# Nanobody mutations against an RNase P protein

The target is the ribonuclease P protein component from Akkermansiaceae.

Target sequence: MTRAYEFAKVRSDGASSAGRLLVLSAAALPDPATESRFGIICTKKVGNAVLRNLLRRRIREILRQHGAPLASGYHVVVILRWRAAEADYAHLDKDFRKTLLRLQTQLNAKRTPAPCTA

Starting nanobody, numbered sequentially along the chain: EVQLLESGGGEVQPGGSLRLSCAASGFTFSDYSMSWYRQAPGKQREWVSTITDSGIIQYAESVKGRFTISRDNAKNTLYLQMSSLRAEDTAVYYCARWVIRMPGDPGPRGNVWGQGTLVTVKP

Computed backbone of the complex, before any changes:
């Protein structure tokens, strides 16, 4: 499986939310009790290998601290945008948390369809 | 082996309170983030709250201000204090240990779940 194929499947089957520094996408797995799978996409457009590894490490830590809403039942992709190259940890963390709230709203709408009131 | 055992569920009137406990064994409890999830009849399991190993706490918007998560690392126990309970809080509540894993990451496999404890808020 390629990253591009996995990304396209997550976007087609799930929800996406774009922040200034990153994009979060999540697709529900068939069994909500299944451990979520996480992917980080950080292309060469963002920077050199040293910077990309730093950004991946920062995203892993941010996910550890705040990713619990996505920890079960999802295939999750975090995509670093080119502006992330200039962001410190605090800005990346804040952008992640705001983006996650928006993503959760989309995911909740898919889980709990609007009430059908007659 | 890793085990999580929930307790404290029961029936309660709207506006009432309950305290759930989760006894953990088989791992170093203080090293892990711990979460509560719930599953109402006919619905998907949903995240409720998390307390990380570093003490960061998050709540789902639907429970914020009414539920309080805590942990006692000396007793290997996770807690959920629920107050101002509503009919929509009726569910089986699950304790969970979780980790973030990327392909190729070392470490424990998967989330670990308890058997669940039923909370019923009478209409």
């Amino acid at each position: 499986m390629t990253r591009a194929y996995e990304f396209a499947k997550v976007r087609s089957d799930g929800a996406s939310s774009a922040g200034r520094l990153l994009v979060l996408s999540a697709a529900a797995l068939p069994d909500p009790a299944t451990e979520s799978r996480f992917g980080i996409i950080c292309t060469k457009k963002v920077g050199n290998a040293v910077l990309r590894n730093l950004l991946r490490r920062r995203i892993r830590e941010i996910l550890r601290q705040h990713g619990a809403p996505l920890a079960s039942g999802y295939h999750v992709v975090v995509i670093l945008r080119w502006r992330a190259a200039e962001a410190d940890y605090a800005h990346l963390d804040k952008d992640f948390r705001k983006t996650l709230l928006r993503l959760q709203t989309q995911l909740n709408a898919k889980r709990t369809p609007a009430p059908c009131t007659a | 082996e890793v085990q999580l055992l929930e307790s404290g569920g029961g029936e309660v009137q709207p506006g009432g309170s309950l305290r759930l406990s989760c006894a953990a064994s088989g791992f170093t409890f203080s090293d892990y983030s711990m979460s509560w999830y719930r599953q109402a009849p006919g619905k998907q399991r949903e995240w409720v709250s998390t307390i990380t190993d570093s003490g960061i706490i998050q709540y789902a918007e639907s429970v914020k201000g009414r539920f309080t998560i805590s942990r006692d690392n000396a007793k290997n126990t996770l807690y959920l204090q629920m107050s101002s309970l509503r009919a929509e809080d009726t569910a089986v509540y699950y304790c969970a240990r979780w980790v973030i894993r990327m392909p190729g990451d070392p470490g424990p496999r998967g989330n670990v779940w308890g058997q669940g404890t039923l909370v019923t808020v009478k209409p």

Every structure and binding outcome here comes from computation, not experiment.

## 1. Met102 to Ser

On a first pass, Met102 to Ser in the nanobody's CDR3 is predicted to hurt binding. The methionine lies against the target's Phe38, Ile40 and Arg60, whereas the serine design cannot be placed on the target with any confidence. A small polar group is probably a poor substitute on this largely hydrophobic patch. The starting design remains the baseline.

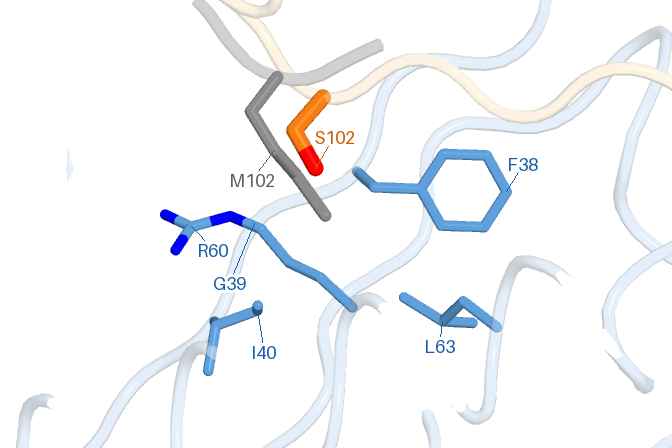
Met102 to Ser near target Phe38, Ile40, Arg60 and Leu63, with the old side chain gray, the new one orange and target residues blue. Dashes in these pictures mark polar contacts in a single prediction; the discussion ignores those that don't recur across predictions.

## 2. Ser33 to Lys

In the Ser33 to Lys design, the modelled interaction with the target is preserved. This CDR1 serine has no consistent partner, while lysine reaches the target's helical Gln65. Elsewhere, binder Met102 picks up target Leu63, but the backbone of binder Gly110 loses its hydrogen bond to target Glu35. Gains and losses may simply cancel, and the baseline keeps serine.

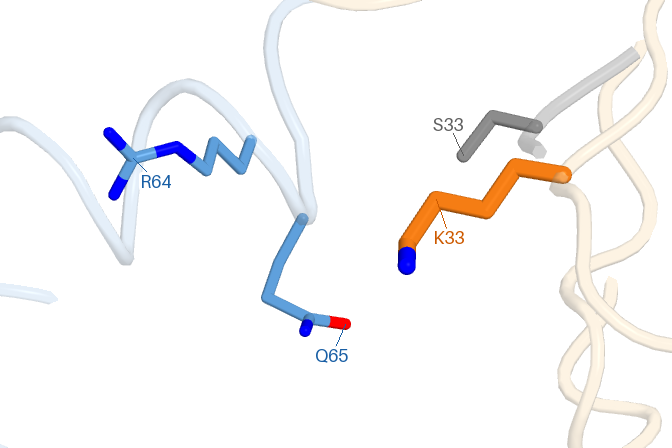
Ser33 to Lys beside target Arg64 and Gln65.

## 3. Pro103 to Glu

With Pro103 to Glu in CDR3, predicted affinity improves. Proline only grazes target Phe38. Glutamate makes a main-chain hydrogen bond with that strand residue, rests against Phe38, Gly39 and His75, and hydrogen bonds to His75. Binder Trp98 and Arg101 also gain contact with target Phe38 and Arg37, respectively.

Proline has no amide hydrogen and restricts the backbone, so replacing it plausibly lets the loop pair with the strand. The benefit could come from that, from the new side chain, or from both. This design becomes the baseline.

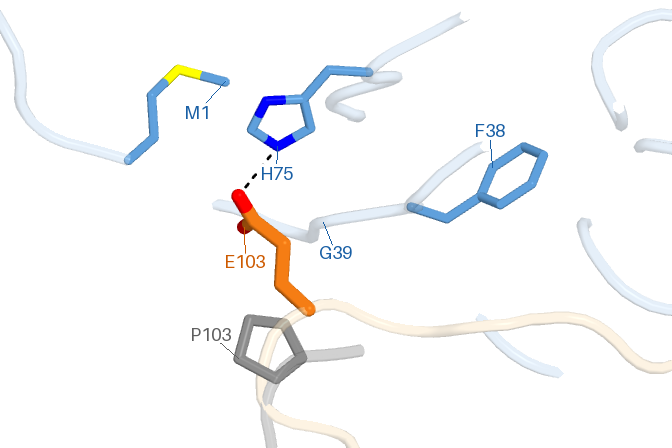
Pro103 to Glu with target Phe38, Gly39 and His75.

## 4. Ile56 to Ser

Computed binding under Ile56 to Ser is preserved. The CDR2 isoleucine leans on target Gln65 and His66, and serine holds on to neither. The hydrogen bonds from binder Thr52 and Ser54 to Gln65 also disappear, which suggests that this part of the interface contributes little. The mutation is not carried forward.

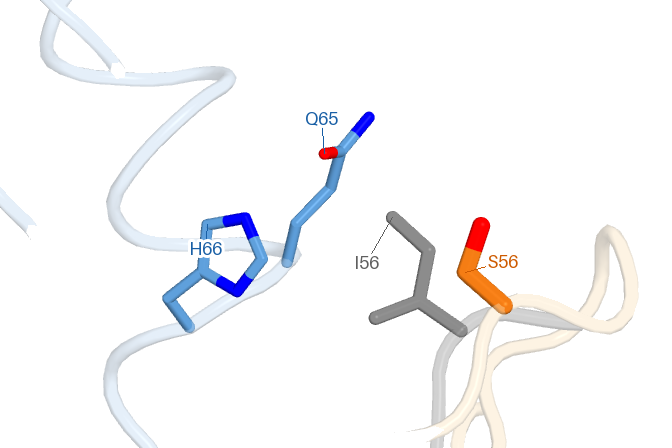
Ile56 to Ser near target Gln65 and His66.

## 5. Thr52 to Lys

Thr52 to Lys, also in CDR2, looks binding-neutral in the prediction. Threonine touches and hydrogen bonds to target Gln65; lysine bonds to both its side chain and its backbone. New contacts appear in the binder's framework, but the salt bridge from binder Asp53 to target Arg64 is among those lost. It looks like an even trade, and the baseline stands.

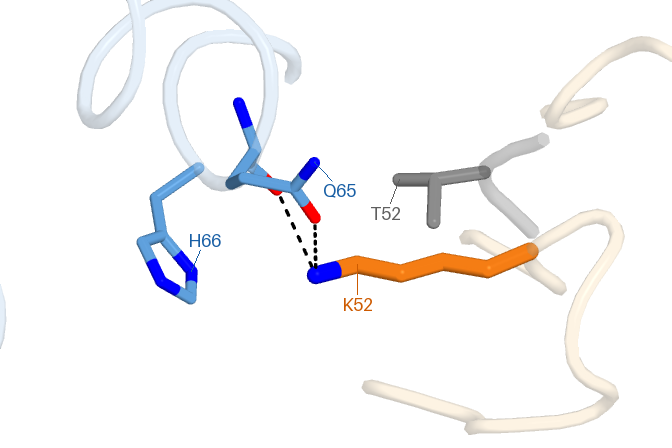
Thr52 to Lys beside target Gln65 and His66.

## 6. Ser54 to Thr

In the Ser54 to Thr design, the predicted interaction holds steady. Both residues hydrogen bond from CDR2 to target Gln65, and the other contacts are unchanged. Threonine retains the hydroxyl, and its extra methyl apparently finds nothing useful to do. Ser54 stays.

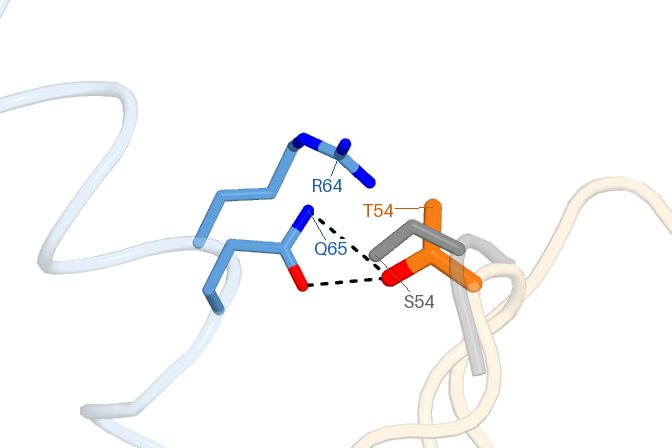
Ser54 to Thr with target Arg64 and Gln65.

## 7. Asp53 to Ser

With Asp53 to Ser, computed affinity is maintained. This CDR2 position gives up a salt bridge with target Arg64 for backbone and side-chain hydrogen bonds to target Gln65. Binder Ser33 also engages Gln65, while Thr52 and Ser54 lose their bonds to it. A glutamine amide can both donate and accept, which may let it change partners cheaply. The baseline is unchanged.

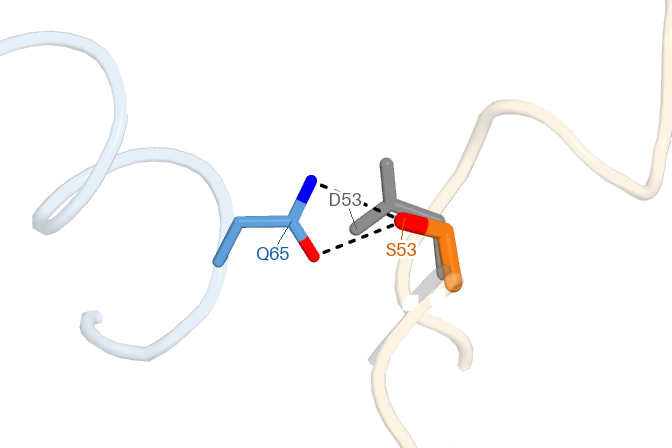
Asp53 to Ser near target Gln65, with the old binder superposed on the new pose.

## 8. Met102 to Ile

Predicted binding under Met102 to Ile is impaired. In the baseline, this CDR3 methionine contacts target Phe38, Ile40, Arg60 and Leu63. Isoleucine keeps all but Phe38, and neighbouring binder Arg101 loses its packing against target Arg37. Taken with the serine result, this suggests that the site needs reach and flexibility as well as hydrophobicity, which a shorter, beta-branched chain supplies less well. Met102 is retained.

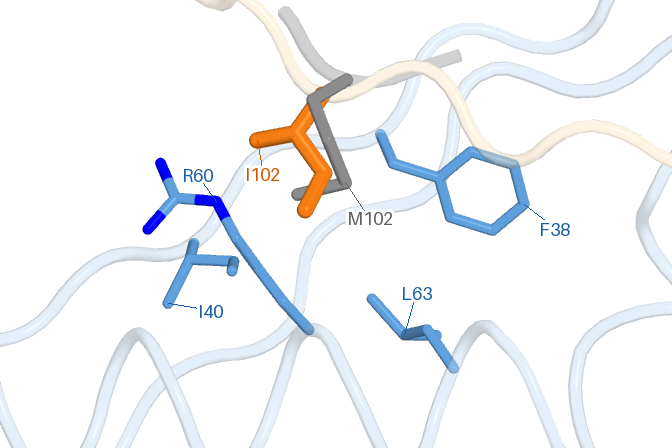
Met102 to Ile among target Phe38, Ile40, Arg60 and Leu63.

## 9. Ile100 to Ser

Ile100 to Ser in CDR3 seems neutral for modelled binding. Serine still touches target Phe38 and Leu63, as isoleucine does. CDR1 gains hydrogen bonds to target Arg64 and Gln65, while CDR2 loses bonds to Gln65. Hydrophobic bulk therefore appears less important at binder position 100 than at 102. The baseline keeps isoleucine.

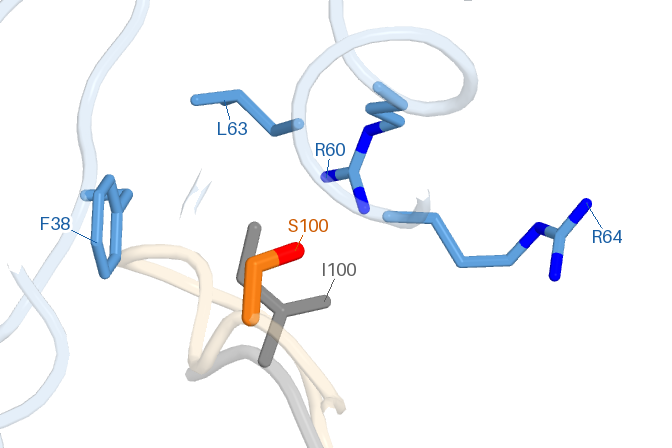
Ile100 to Ser with target Phe38, Arg60, Leu63 and Arg64.

## 10. Arg109 to Tyr

In the Arg109 to Tyr design, the computed interaction is about as strong as before. The backbone of this CDR3 arginine hydrogen bonds to target Glu35, whereas tyrosine finds no lasting contact. A salt bridge from binder Asp105 to target Arg60, also seen in the starting design, returns and may compensate. The mutation is set aside.

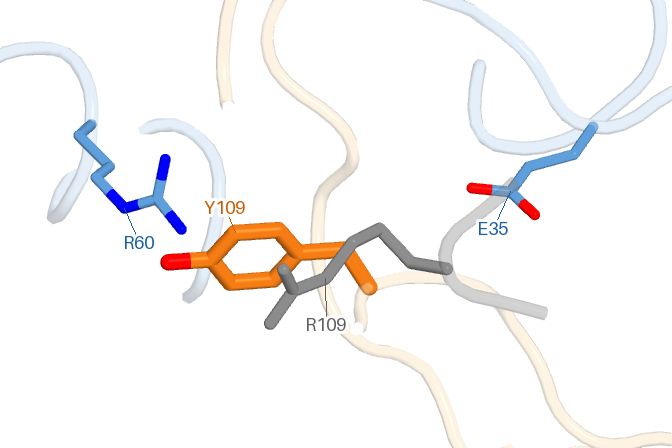
Arg109 to Tyr with target Glu35 and Arg60.

## 11. Thr50 to Leu

With Thr50 to Leu in CDR2, expected affinity stays level. Either side chain sits against Ala68 in a target loop, so the larger leucine finds no new partner. Binder Tyr37, Asp105 and Asn111 gain contacts, while Thr52 and Ser54 lose their hydrogen bonds to target Gln65. Thr50 remains in the baseline.

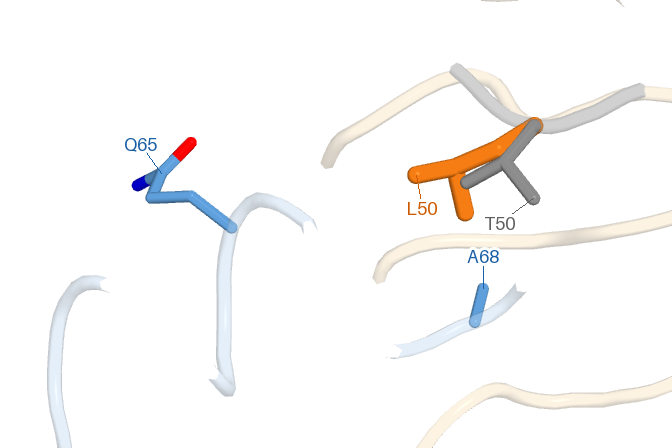
Thr50 to Leu near target Gln65 and Ala68.

## 12. Arg101 to Phe

Modelled binding under Arg101 to Phe is preserved. This CDR3 arginine lies along target Glu35 and Arg37, close to the latter's like charge. Phenylalanine removes that potential repulsion and still covers Arg37, but gives up Glu35. The main-chain hydrogen bond with target Phe38 survives and may be what matters most here. The baseline does not change.

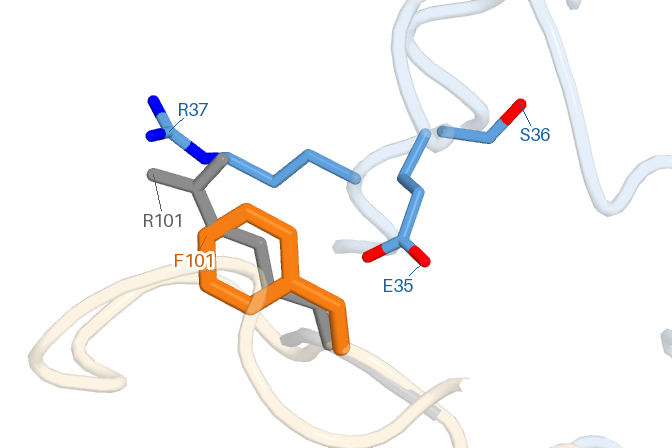
Arg101 to Phe alongside target Glu35, Ser36 and Arg37.

## 13. Ser54 to Phe

Ser54 to Phe appears to make little difference to predicted binding. The serine's hydrogen bond to target Gln65 goes, and the ring only skims Glu61, Arg64 and Gln65. This polar helix face presumably offers an aromatic group little to bury against, and the CDR2 hydroxyl looks dispensable too. The mutation is not kept.

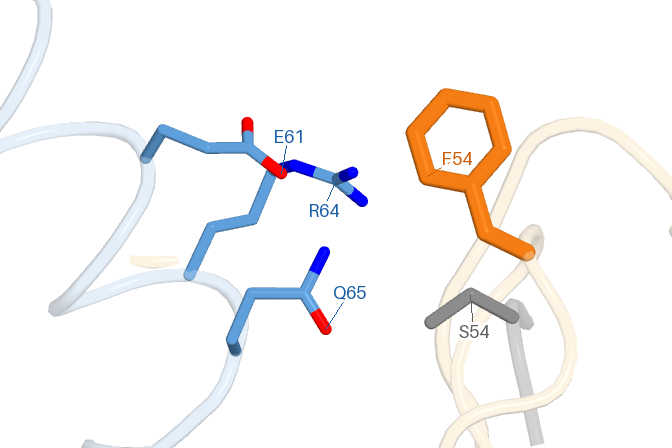
Ser54 to Phe near target Glu61, Arg64 and Gln65.

## 14. Arg101 to Val

In the Arg101 to Val design, the modelled interaction is maintained. Like arginine, valine touches target Glu35 and Arg37 and pairs its backbone with Phe38. Such different residues as arginine, phenylalanine and valine performing alike suggests that this binder position works mainly through its main chain. Arg101 stays.

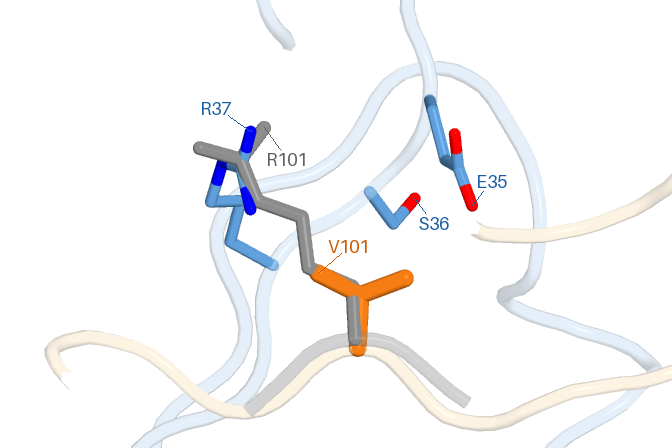
Arg101 to Val alongside target Glu35, Ser36 and Arg37.

## 15. Asn111 to Ser

With Asn111 to Ser, near the end of CDR3, computed affinity improves. In the baseline, asparagine only brushes target Glu35 and Ala71. Serine hydrogen bonds to Glu35 through its backbone, and the binder's framework Tyr37 meets Ala71, although binder Arg109 loses its own bond to Glu35 and CDR2 sheds some contact with target Gln65.

A smaller side chain may let the loop settle more comfortably. Similar exchanges occur in neutral designs, however, so the contacts do not fully explain the gain. Ser111 joins Glu103 in the baseline.

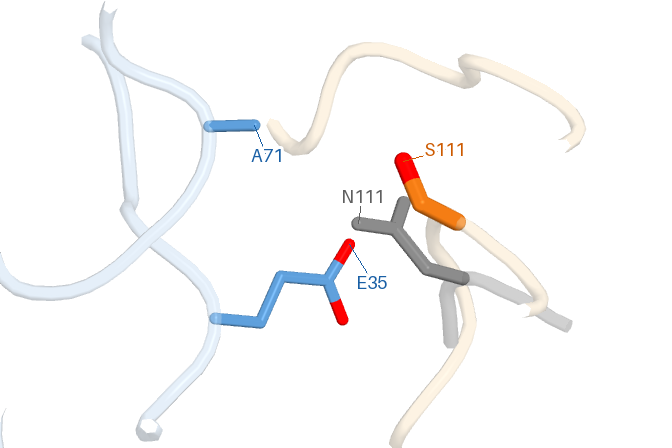
Asn111 to Ser with target Glu35 and Ala71.

## 16. Ile100 to Pro

Predicted binding under Ile100 to Pro is improved. Proline touches the same target residues as isoleucine, namely Phe38, Leu63 and Arg64, so the differences lie around it. Binder Trp98 gains a hydrogen bond to the Leu63 backbone and contact with Arg64, while binder Ser33 bonds to the Arg64 backbone.

Since serine here is neutral on an earlier baseline, conformation is a likelier explanation than bulk: the ring may hold CDR3 in a shape that seats Trp98 against the helix. Pro100 is carried forward.

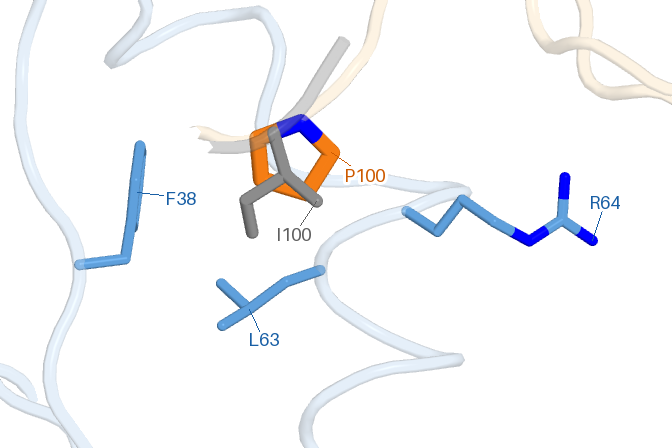
Ile100 to Pro among target Phe38, Leu63 and Arg64.

## 17. Ser111 to Arg

Ser111 to Arg is predicted to hurt binding badly. The serine's backbone hydrogen bond to target Glu35 gives way to a salt bridge with the same residue, but the nanobody moves on the target. Binder Tyr37 loses its bond to the target's Ala68 backbone and its contact with Ala71, and binder Ser33 loses its bond to target Arg64. Accommodating the long side chain probably costs much more than the charge pair returns. The baseline keeps serine.

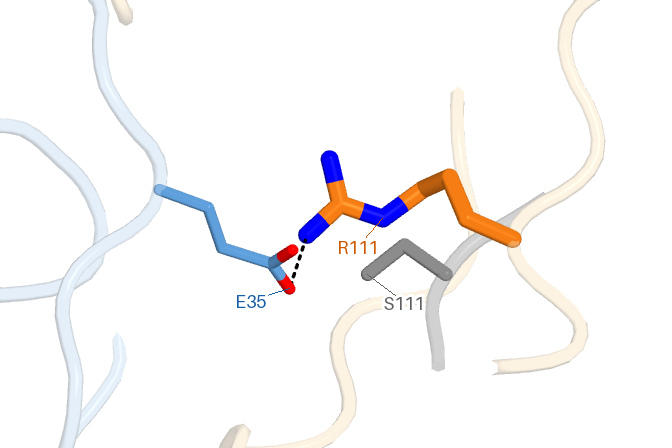
Ser111 to Arg near target Glu35, with the old binder superposed on the new pose.

## 18. Asp31 to Ile

In the Asp31 to Ile design, the computed interaction is preserved. This CDR1 position hydrogen bonds to target Arg64 through its backbone with either residue, which probably explains why swapping a charged side chain for a hydrophobic one matters so little. The mutation is not adopted.

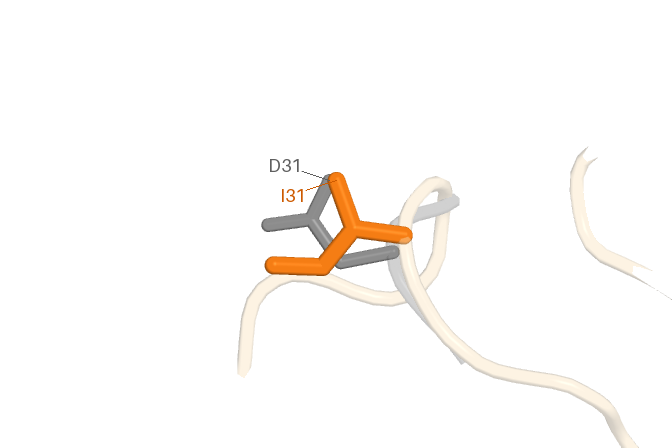
Asp31 to Ile, with no target residue near enough to be drawn.

## The final design and what the target favors

The best design is the one from design 16, combining Pro103 to Glu, Asn111 to Ser and Ile100 to Pro, all in CDR3. It is predicted to bind far better than the starting nanobody, and its interface is modelled with confidence.

Final sequence: EVQLLESGGGEVQPGGSLRLSCAASGFTFSDYSMSWYRQAPGKQREWVSTITDSGIIQYAESVKGRFTISRDNAKNTLYLQMSSLRAEDTAVYYCARWVPRMEGDPGPRGSVWGQGTLVTVKP

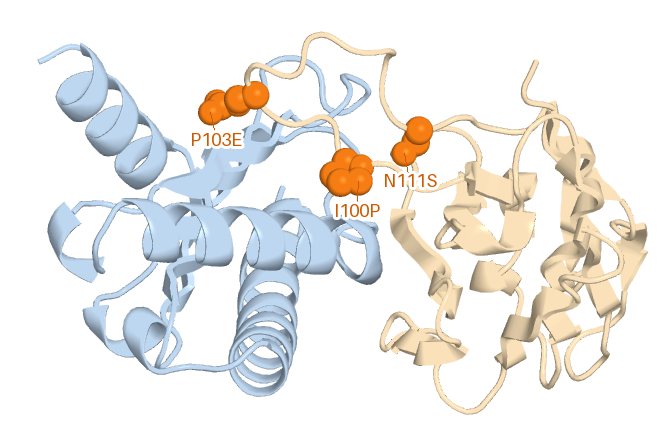
The whole final complex, with the target pale blue, the binder pale orange and side chains that differ from the start as orange spheres.

The predictions favor a CDR3 that pairs with the target strand at Phe38 while covering the adjacent helix at Arg60, Leu63 and Arg64. Binder positions 101 and 103 supply the backbone pairing. Position 101 accepts varied side chains, while 103 does better with glutamate, which also reaches target His75, than with proline. Between them, position 102 prefers the long, flexible, hydrophobic methionine. Proline is favored at 100, probably for loop shape, and a small serine at 111.

The binder's aromatic Trp98, Tyr37, Trp47 and Trp113 cover the end of that helix and the target loop around Ala68 and Ala71, though no mutation tests their importance. The CDR1 and CDR2 positions tried, mostly around target Arg64 and Gln65, tolerate substitution without improving predicted binding.

The predictions argue against serine or isoleucine at binder position 102, proline at 103, and above all a long arginine at 111, where a new salt bridge comes with a displaced interface.